The target is a secretion system C-terminal sorting domain-containing protein from Aequorivita.

Target sequence: MADLAGVNDNALANFSLSPNPASGRVNINTTVAGEKHVVVYDVLGKQVINTTVAGNELNISSLKAGVYMVSVTQNKVSATKKLIVQ

Starting antibody Fv, numbered sequentially along each chain: VH: EVQLVESGGGLVQPGGSLRLSCAASGFTSDDDIMNWVRQAPGKGLEWVSYIRAPVGIIYYADSVKGRFTISRDNAKNSLYLQMNSLRAEDTAVYYCARDEPLEIGGVDFFLYQYWGQGTLVTVSS VL: DIVMTQSPLSLPVTPGEPASISCRSSQSYVYSDGKSLVDWYLQKPGQSPQLLIYLASNRASGVPDRFSGSGSGTDFTLKISRVEAEDVGVYYCMQKSNEDTFGQGTRLEIK

Every structure and every effect on binding described here comes from computation, not experiment.

What happens when heavy-chain Ile33Met is paired with light-chain Asn98Tyr? Ile33, in CDR-H1, rests against target Lys76, and Asn98, in CDR-L3, hydrogen-bonds to target Asn75. The variant comes out far behind in the prediction, so the starting design remains the template. No reliable pose emerges. A bulky tyrosine may disrupt the polar fit at Asn75, though either mutation could be responsible.

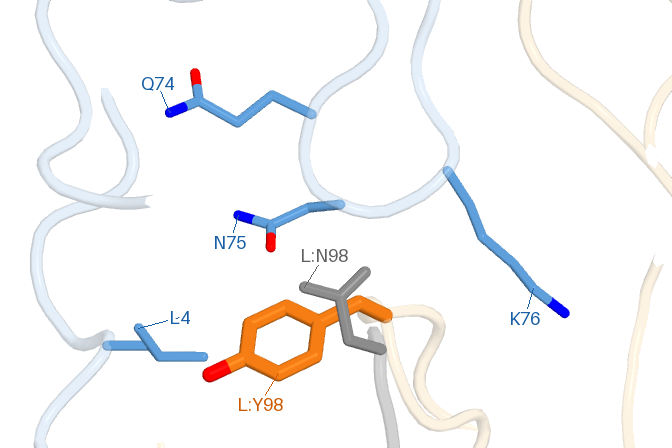
Light-chain Asn98Tyr near target Asn75 and Lys76, with the old side chain in gray, the new one in orange and target residues in blue. The close-ups each come from a single predicted structure, whose polar contacts are dashed; the description keeps to bonds found in a majority of the models.

How do heavy-chain Val55Ile and Ile57Leu fare in CDR-H2? Val55 packs against target Val39 and hydrogen-bonds through its backbone to target Asn50, while Ile57 lies on target His37 and Thr73. The modelled interaction gets stronger, and both mutations enter the template. Ile55 keeps the valine's contacts, Leu57 retains only His37, and light-chain Tyr29 now meets target Val32. Reshaped hydrophobic side chains may fit these strands better, but neither is tested alone.

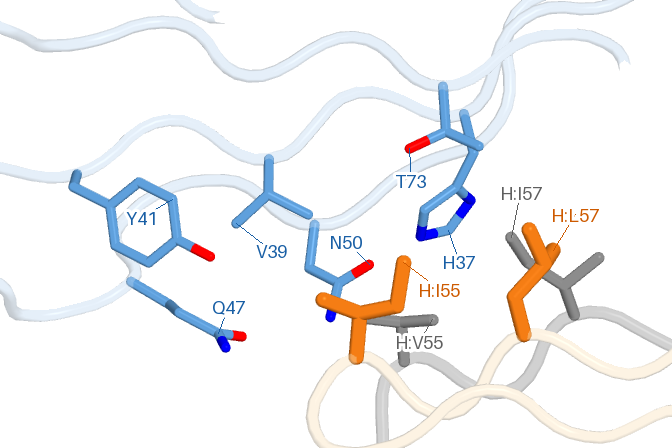
Heavy-chain Val55Ile and Ile57Leu beside target His37, Val39, Asn50 and Thr73.

What follows from heavy-chain Val107Thr with light-chain Tyr31His? Val107, in CDR-H3, sits against target Leu12 and Ala13. Tyr31, in CDR-L1, covers target Asn14 and Val77 and hydrogen-bonds to the backbone of target Gln74. This step comes out behind in the prediction and is dropped. Both replacements only graze the target, and the hydrogen bond disappears. The more polar threonine and shorter histidine probably give up useful packing.

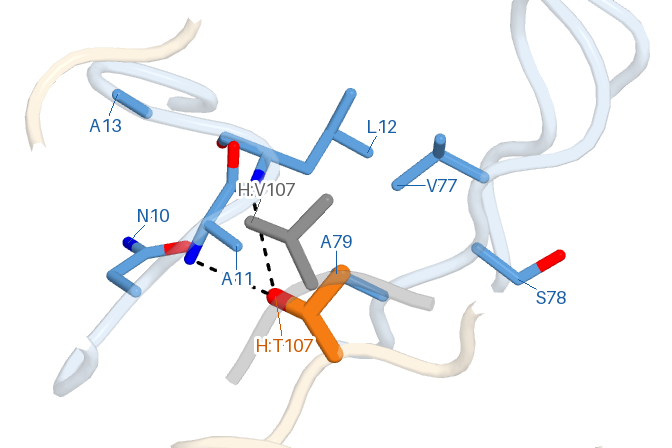
Heavy-chain Val107Thr near target Leu12, Ala13 and Val77.

What if light-chain Tyr31Thr is combined with heavy-chain Tyr59Val? Tyr31 has the contacts just described, and Tyr59, in CDR-H2, hydrogen-bonds to target Glu35. The modelled interaction gets much weaker, and the template stands. The complex cannot be placed with confidence. Both replacements are presumably too short to reach the tyrosines' partners, and valine has no hydroxyl to offer.

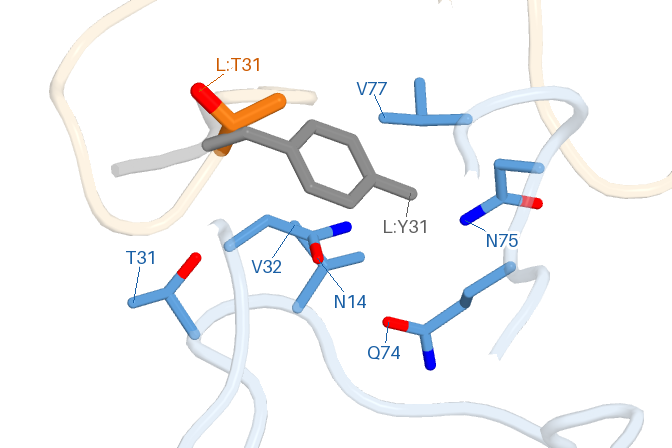
Light-chain Tyr31Thr, laid onto the template's pose, near target Asn14, Gln74 and Val77.

Do heavy-chain Asp108Glu and light-chain Val30Ala make a difference? Asp108, in CDR-H3, packs against target Ser78 and forms a backbone-to-backbone hydrogen bond with it. Val30, in CDR-L1, skims target Thr31 and Val32. The prediction is about level, so neither mutation is kept. Glu108 loses the packing but preserves the bond, and Ala30 still brushes Val32. A bond between backbones can plausibly tolerate a change of side chain.

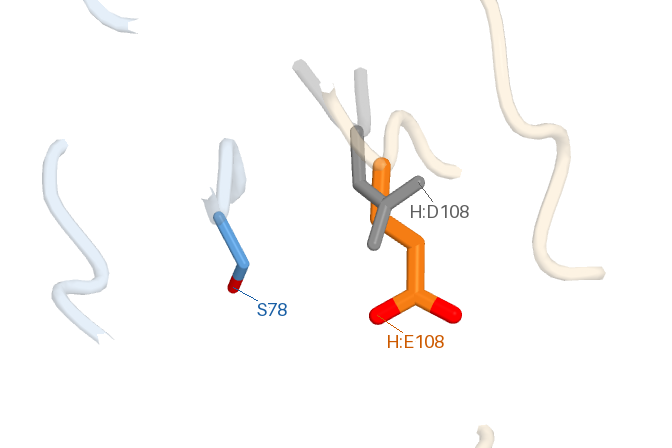
Heavy-chain Asp108Glu beside target Ser78.

What is the effect of heavy-chain Asp99Glu and Gly105Leu, both in CDR-H3? Asp99 forms a salt bridge with target Lys76, while Gly105 lightly touches target Ala11 and Leu12. The pair comes out ahead in the prediction and is carried forward. Glu99 keeps the salt bridge and also packs against the lysine. Leu105 finds no lasting contact, and light-chain Tyr29 leaves target Val32. Glutamate's extra methylene is a likely explanation, although this step does not separate the mutations.

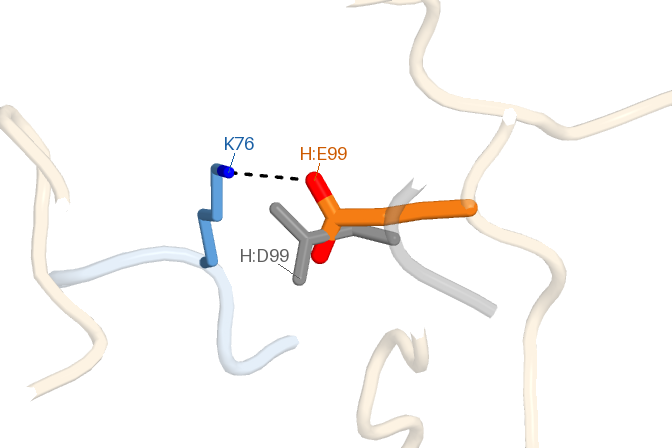
Heavy-chain Asp99Glu beside target Lys76.

How does the template respond to heavy-chain Val107Ile and Tyr112Phe in CDR-H3? Val107 now rests on target Ala13, and Tyr112 just reaches target Lys76. The modelled interaction gets weaker, and both are discarded. Ile107 makes only glancing contacts, Phe112 stays at the lysine's edge, and heavy-chain Asn35 loses its hydrogen bond to Lys76. Removing the tyrosine hydroxyl may unsettle the lysine's polar surroundings, or the larger isoleucine may nudge the loop.

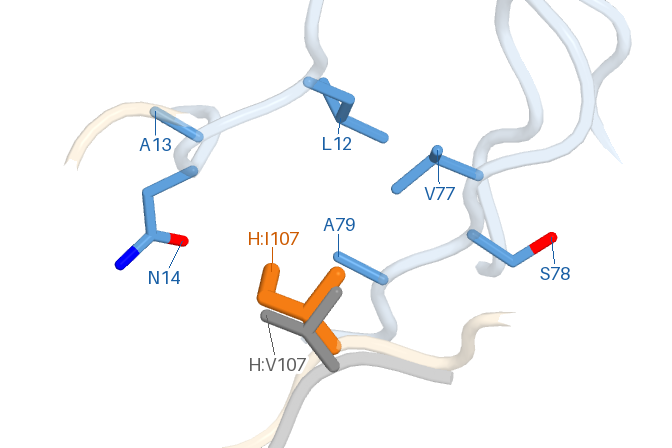
Heavy-chain Val107Ile near target Ala13, Val77 and Ser78, with the earlier binder laid onto the new pose.

What comes of heavy-chain Leu105Gly together with Phe110Trp, also in CDR-H3? Leu105 has no stable partner, and Phe110 brushes target Lys76 and Ser78. Predicted binding is essentially unchanged, and the template stays. Trp110 packs against Lys76, heavy-chain Val107 gains target Val77, and Gly105 grazes target Ala13. However, heavy-chain Asn35 and Tyr59 lose their hydrogen bonds, and Glu99 loses its packing on the lysine. The gains and losses may simply cancel.

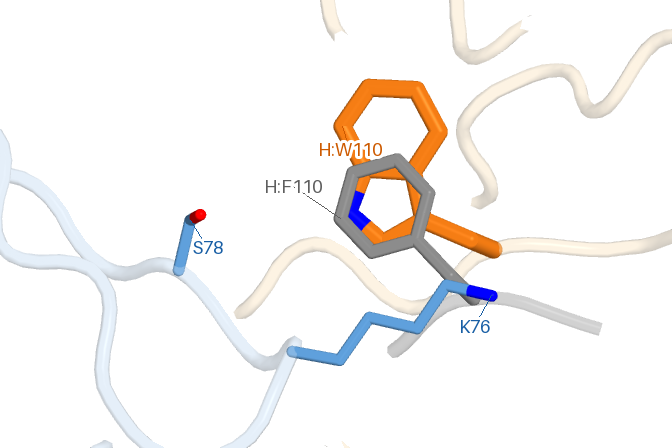
Heavy-chain Phe110Trp near target Lys76 and Ser78.

Where do heavy-chain Arg52Asn and Ile104Phe lead? Arg52, in CDR-H2, hydrogen-bonds to target Thr73 and Ser78, whereas Ile104, in CDR-H3, makes no consistent contact. In the prediction this variant falls far behind, and it is set aside. The antibody adopts a different pose, with Asn52 bonding to the backbone of target Lys76 and Phe104 still unengaged. Arginine's long reach probably helps fix the orientation, though an indirect effect of the phenylalanine is possible.

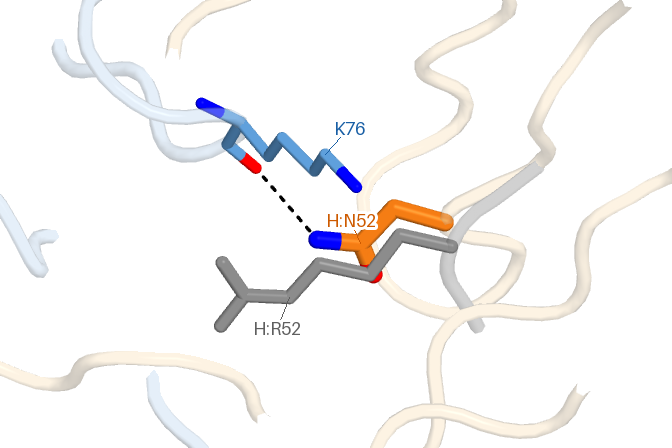
Heavy-chain Arg52Asn near target Lys76, with the earlier binder laid onto the new pose.

What about heavy-chain Tyr50Lys with light-chain Asn98Ser? Tyr50, in CDR-H2, lies against target Lys76, and Asn98 packs against and hydrogen-bonds to target Asn75. A much weaker modelled interaction leaves the template in place. There is no dependable pose to inspect. Lys50 would replace an aromatic wall with a positive charge beside the target's lysine, and serine may be too short to stand in for asparagine.

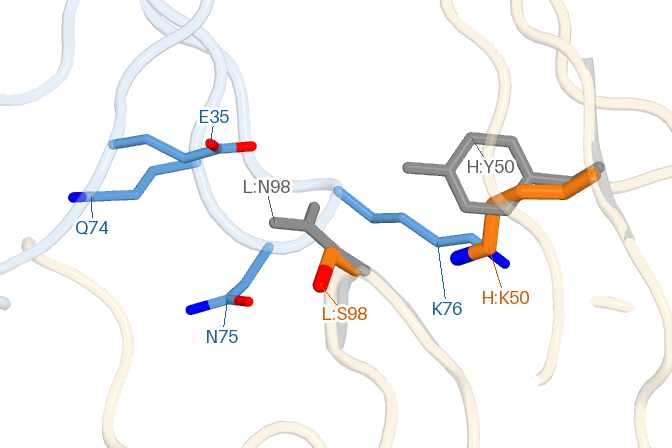
Light-chain Asn98Ser and heavy-chain Tyr50Lys, laid onto the template's pose, near target Asn75 and Lys76.

How does light-chain Asn98His perform alongside heavy-chain Leu57Met? Asn98 holds target Asn75 as before, and Leu57 leans on target His37. The prediction puts this variant behind, so it is not retained. Met57 touches both His37 and target Thr73. His98 still hydrogen-bonds to Asn75 but loses the packing and the bonds involving either backbone. That loss is the likelier cause, suggesting that asparagine's size and amide group suit this loop.

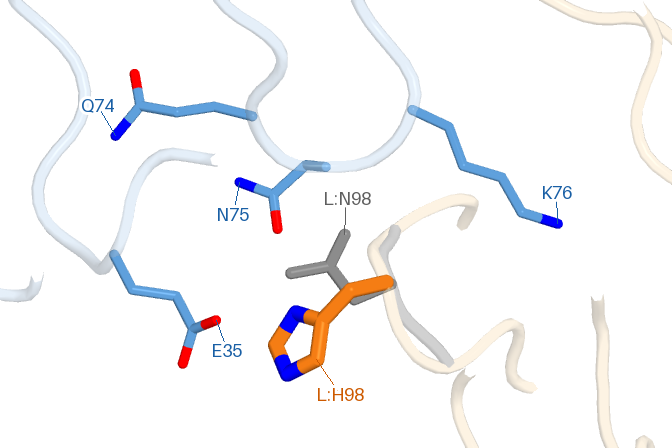
Light-chain Asn98His near target Asn75 and Lys76.

What does heavy-chain Asn35Met do on its own? Asn35, in CDR-H1, hydrogen-bonds to target Lys76. The modelled interaction weakens, and the asparagine stays. Met35 makes no steady contact and the pose shifts, costing heavy-chain Glu99 its packing on Lys76 and light-chain Ser97 its packing on target Asn75. The lysine's charged tip apparently prefers a compact hydrogen-bond acceptor here to a longer hydrophobic side chain.

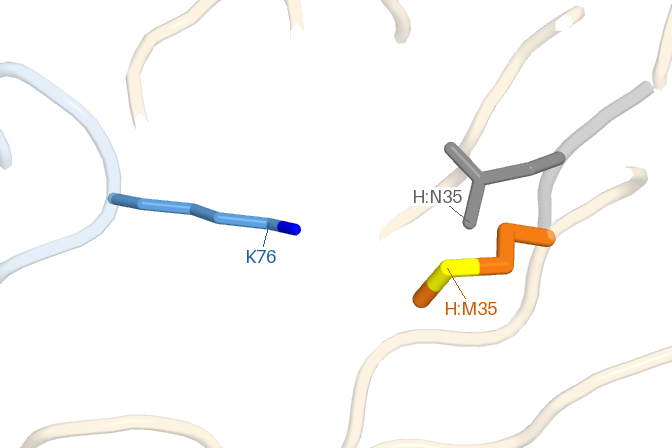
Heavy-chain Asn35Met near target Lys76.

And what does heavy-chain Pro54Ser do on its own? Pro54, in CDR-H2, only skims target Gln47. This mutation comes out ahead in the prediction and joins the template. The backbone of Ser54 hydrogen-bonds to Gln47, and that of neighbouring Ile55 gains a bond to target His37. Heavy-chain Arg52 lets go of target Thr73, and light-chain Asp100 stops packing on target Lys76. Replacing proline frees a backbone NH and relaxes the loop, which probably permits the new bonds.

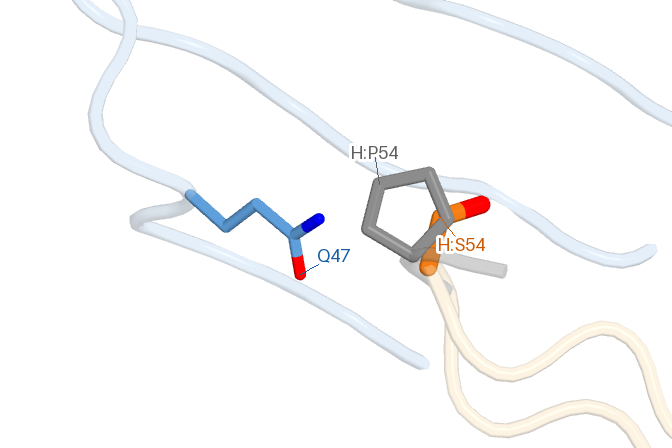
Heavy-chain Pro54Ser beside target Gln47.

What results from heavy-chain Tyr59Asp and Glu99Gln? Tyr59 hydrogen-bonds to target Glu35, and Glu99 supplies packing and a salt bridge to target Lys76. The modelled interaction becomes far weaker, and neither mutation is adopted. Asp59 has no lasting contact, Gln99 offers the lysine only a hydrogen bond, and the pose shifts. Light-chain Lys96 and Ser97 lose their packing too. Neutralizing the lysine's partner and placing an acid near Glu35 could both contribute.

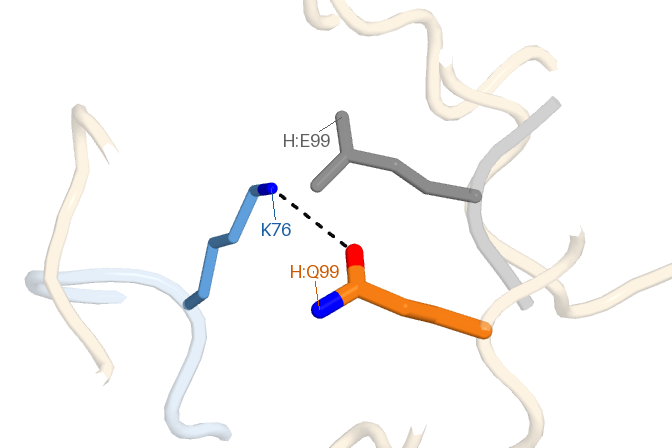
Heavy-chain Glu99Gln beside target Lys76.

How does heavy-chain Val107Ile behave when paired with light-chain Gly34Ser? Val107 here grazes target Val77, Ser78 and Ala79, and Gly34, in CDR-L1, has no regular partner. The prediction hardly moves, so the template is unchanged. Ile107 packs on target Ala13, Ser34 remains unengaged, and light-chain Tyr29 loses target Asn75. This hints that Tyr112Phe drove the earlier setback with isoleucine, although the templates differ.

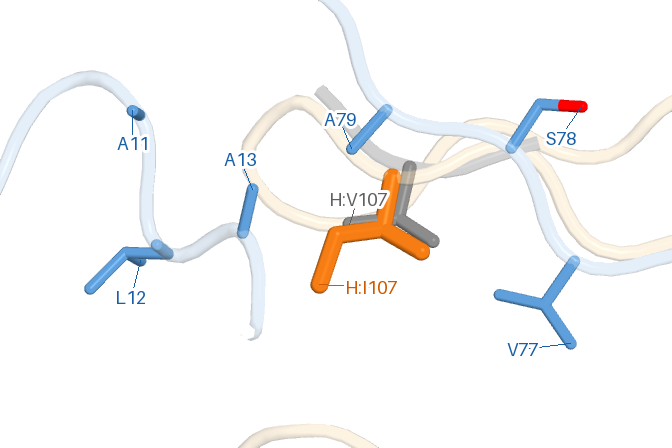
Heavy-chain Val107Ile near target Ala13, Val77, Ser78 and Ala79.

The best design overall carries heavy-chain Pro54Ser, Val55Ile, Ile57Leu, Asp99Glu and Gly105Leu, with the light chain unaltered. It comes out far ahead of the start in the prediction, with a confidently modelled interface.

Final sequence: VH: EVQLVESGGGLVQPGGSLRLSCAASGFTSDDDIMNWVRQAPGKGLEWVSYIRASIGLIYYADSVKGRFTISRDNAKNSLYLQMNSLRAEDTAVYYCAREEPLEILGVDFFLYQYWGQGTLVTVSS VL: DIVMTQSPLSLPVTPGEPASISCRSSQSYVYSDGKSLVDWYLQKPGQSPQLLIYLASNRASGVPDRFSGSGSGTDFTLKISRVEAEDVGVYYCMQKSNEDTFGQGTRLEIK

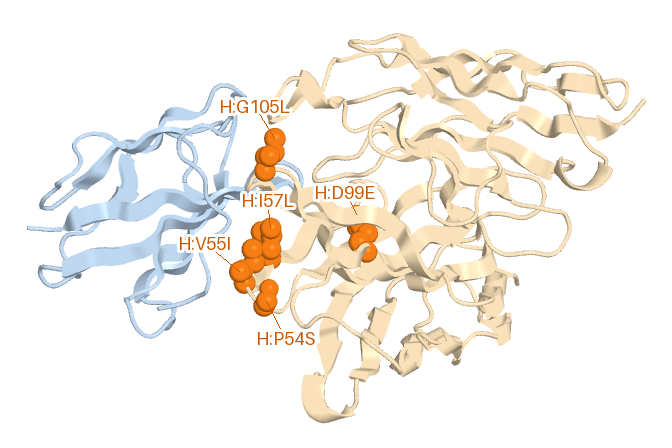
The final complex, with the target in pale blue, the binder in pale orange and side chains that differ from the start as orange spheres.

The predictions favor a binder that encloses the target's Lys76 loop. Heavy-chain Glu99 and light-chain Asp100 supply negative charge, heavy-chain Asn35 accepts a hydrogen bond, and heavy-chain Ile33 and Tyr50 provide packing. Next door, target Asn75 suits the small amide of light-chain Asn98, while target Val77 takes aromatic or aliphatic cover from heavy-chain Phe109 and light-chain Tyr31 and Leu37.

Along the target's strands, the models favor hydrophobic side chains at heavy-chain 55 and 57 against His37 and Val39, and serine over proline at 54, near target Gln47. Long hydrogen-bond donors complete the site, with heavy-chain Arg52 reaching target Ser78 and heavy-chain Tyr59 reaching target Glu35. Heavy-chain 108 also bonds to Ser78 through its backbone and appears to accept either acid.

The predictions argue against shortening the contacting arginine and tyrosines, replacing light-chain Asn98, removing polar partners from target Lys76, or adding like charges beside it or target Glu35. Of these warnings, only the one against losing heavy-chain Asn35 rests on a mutation tested alone.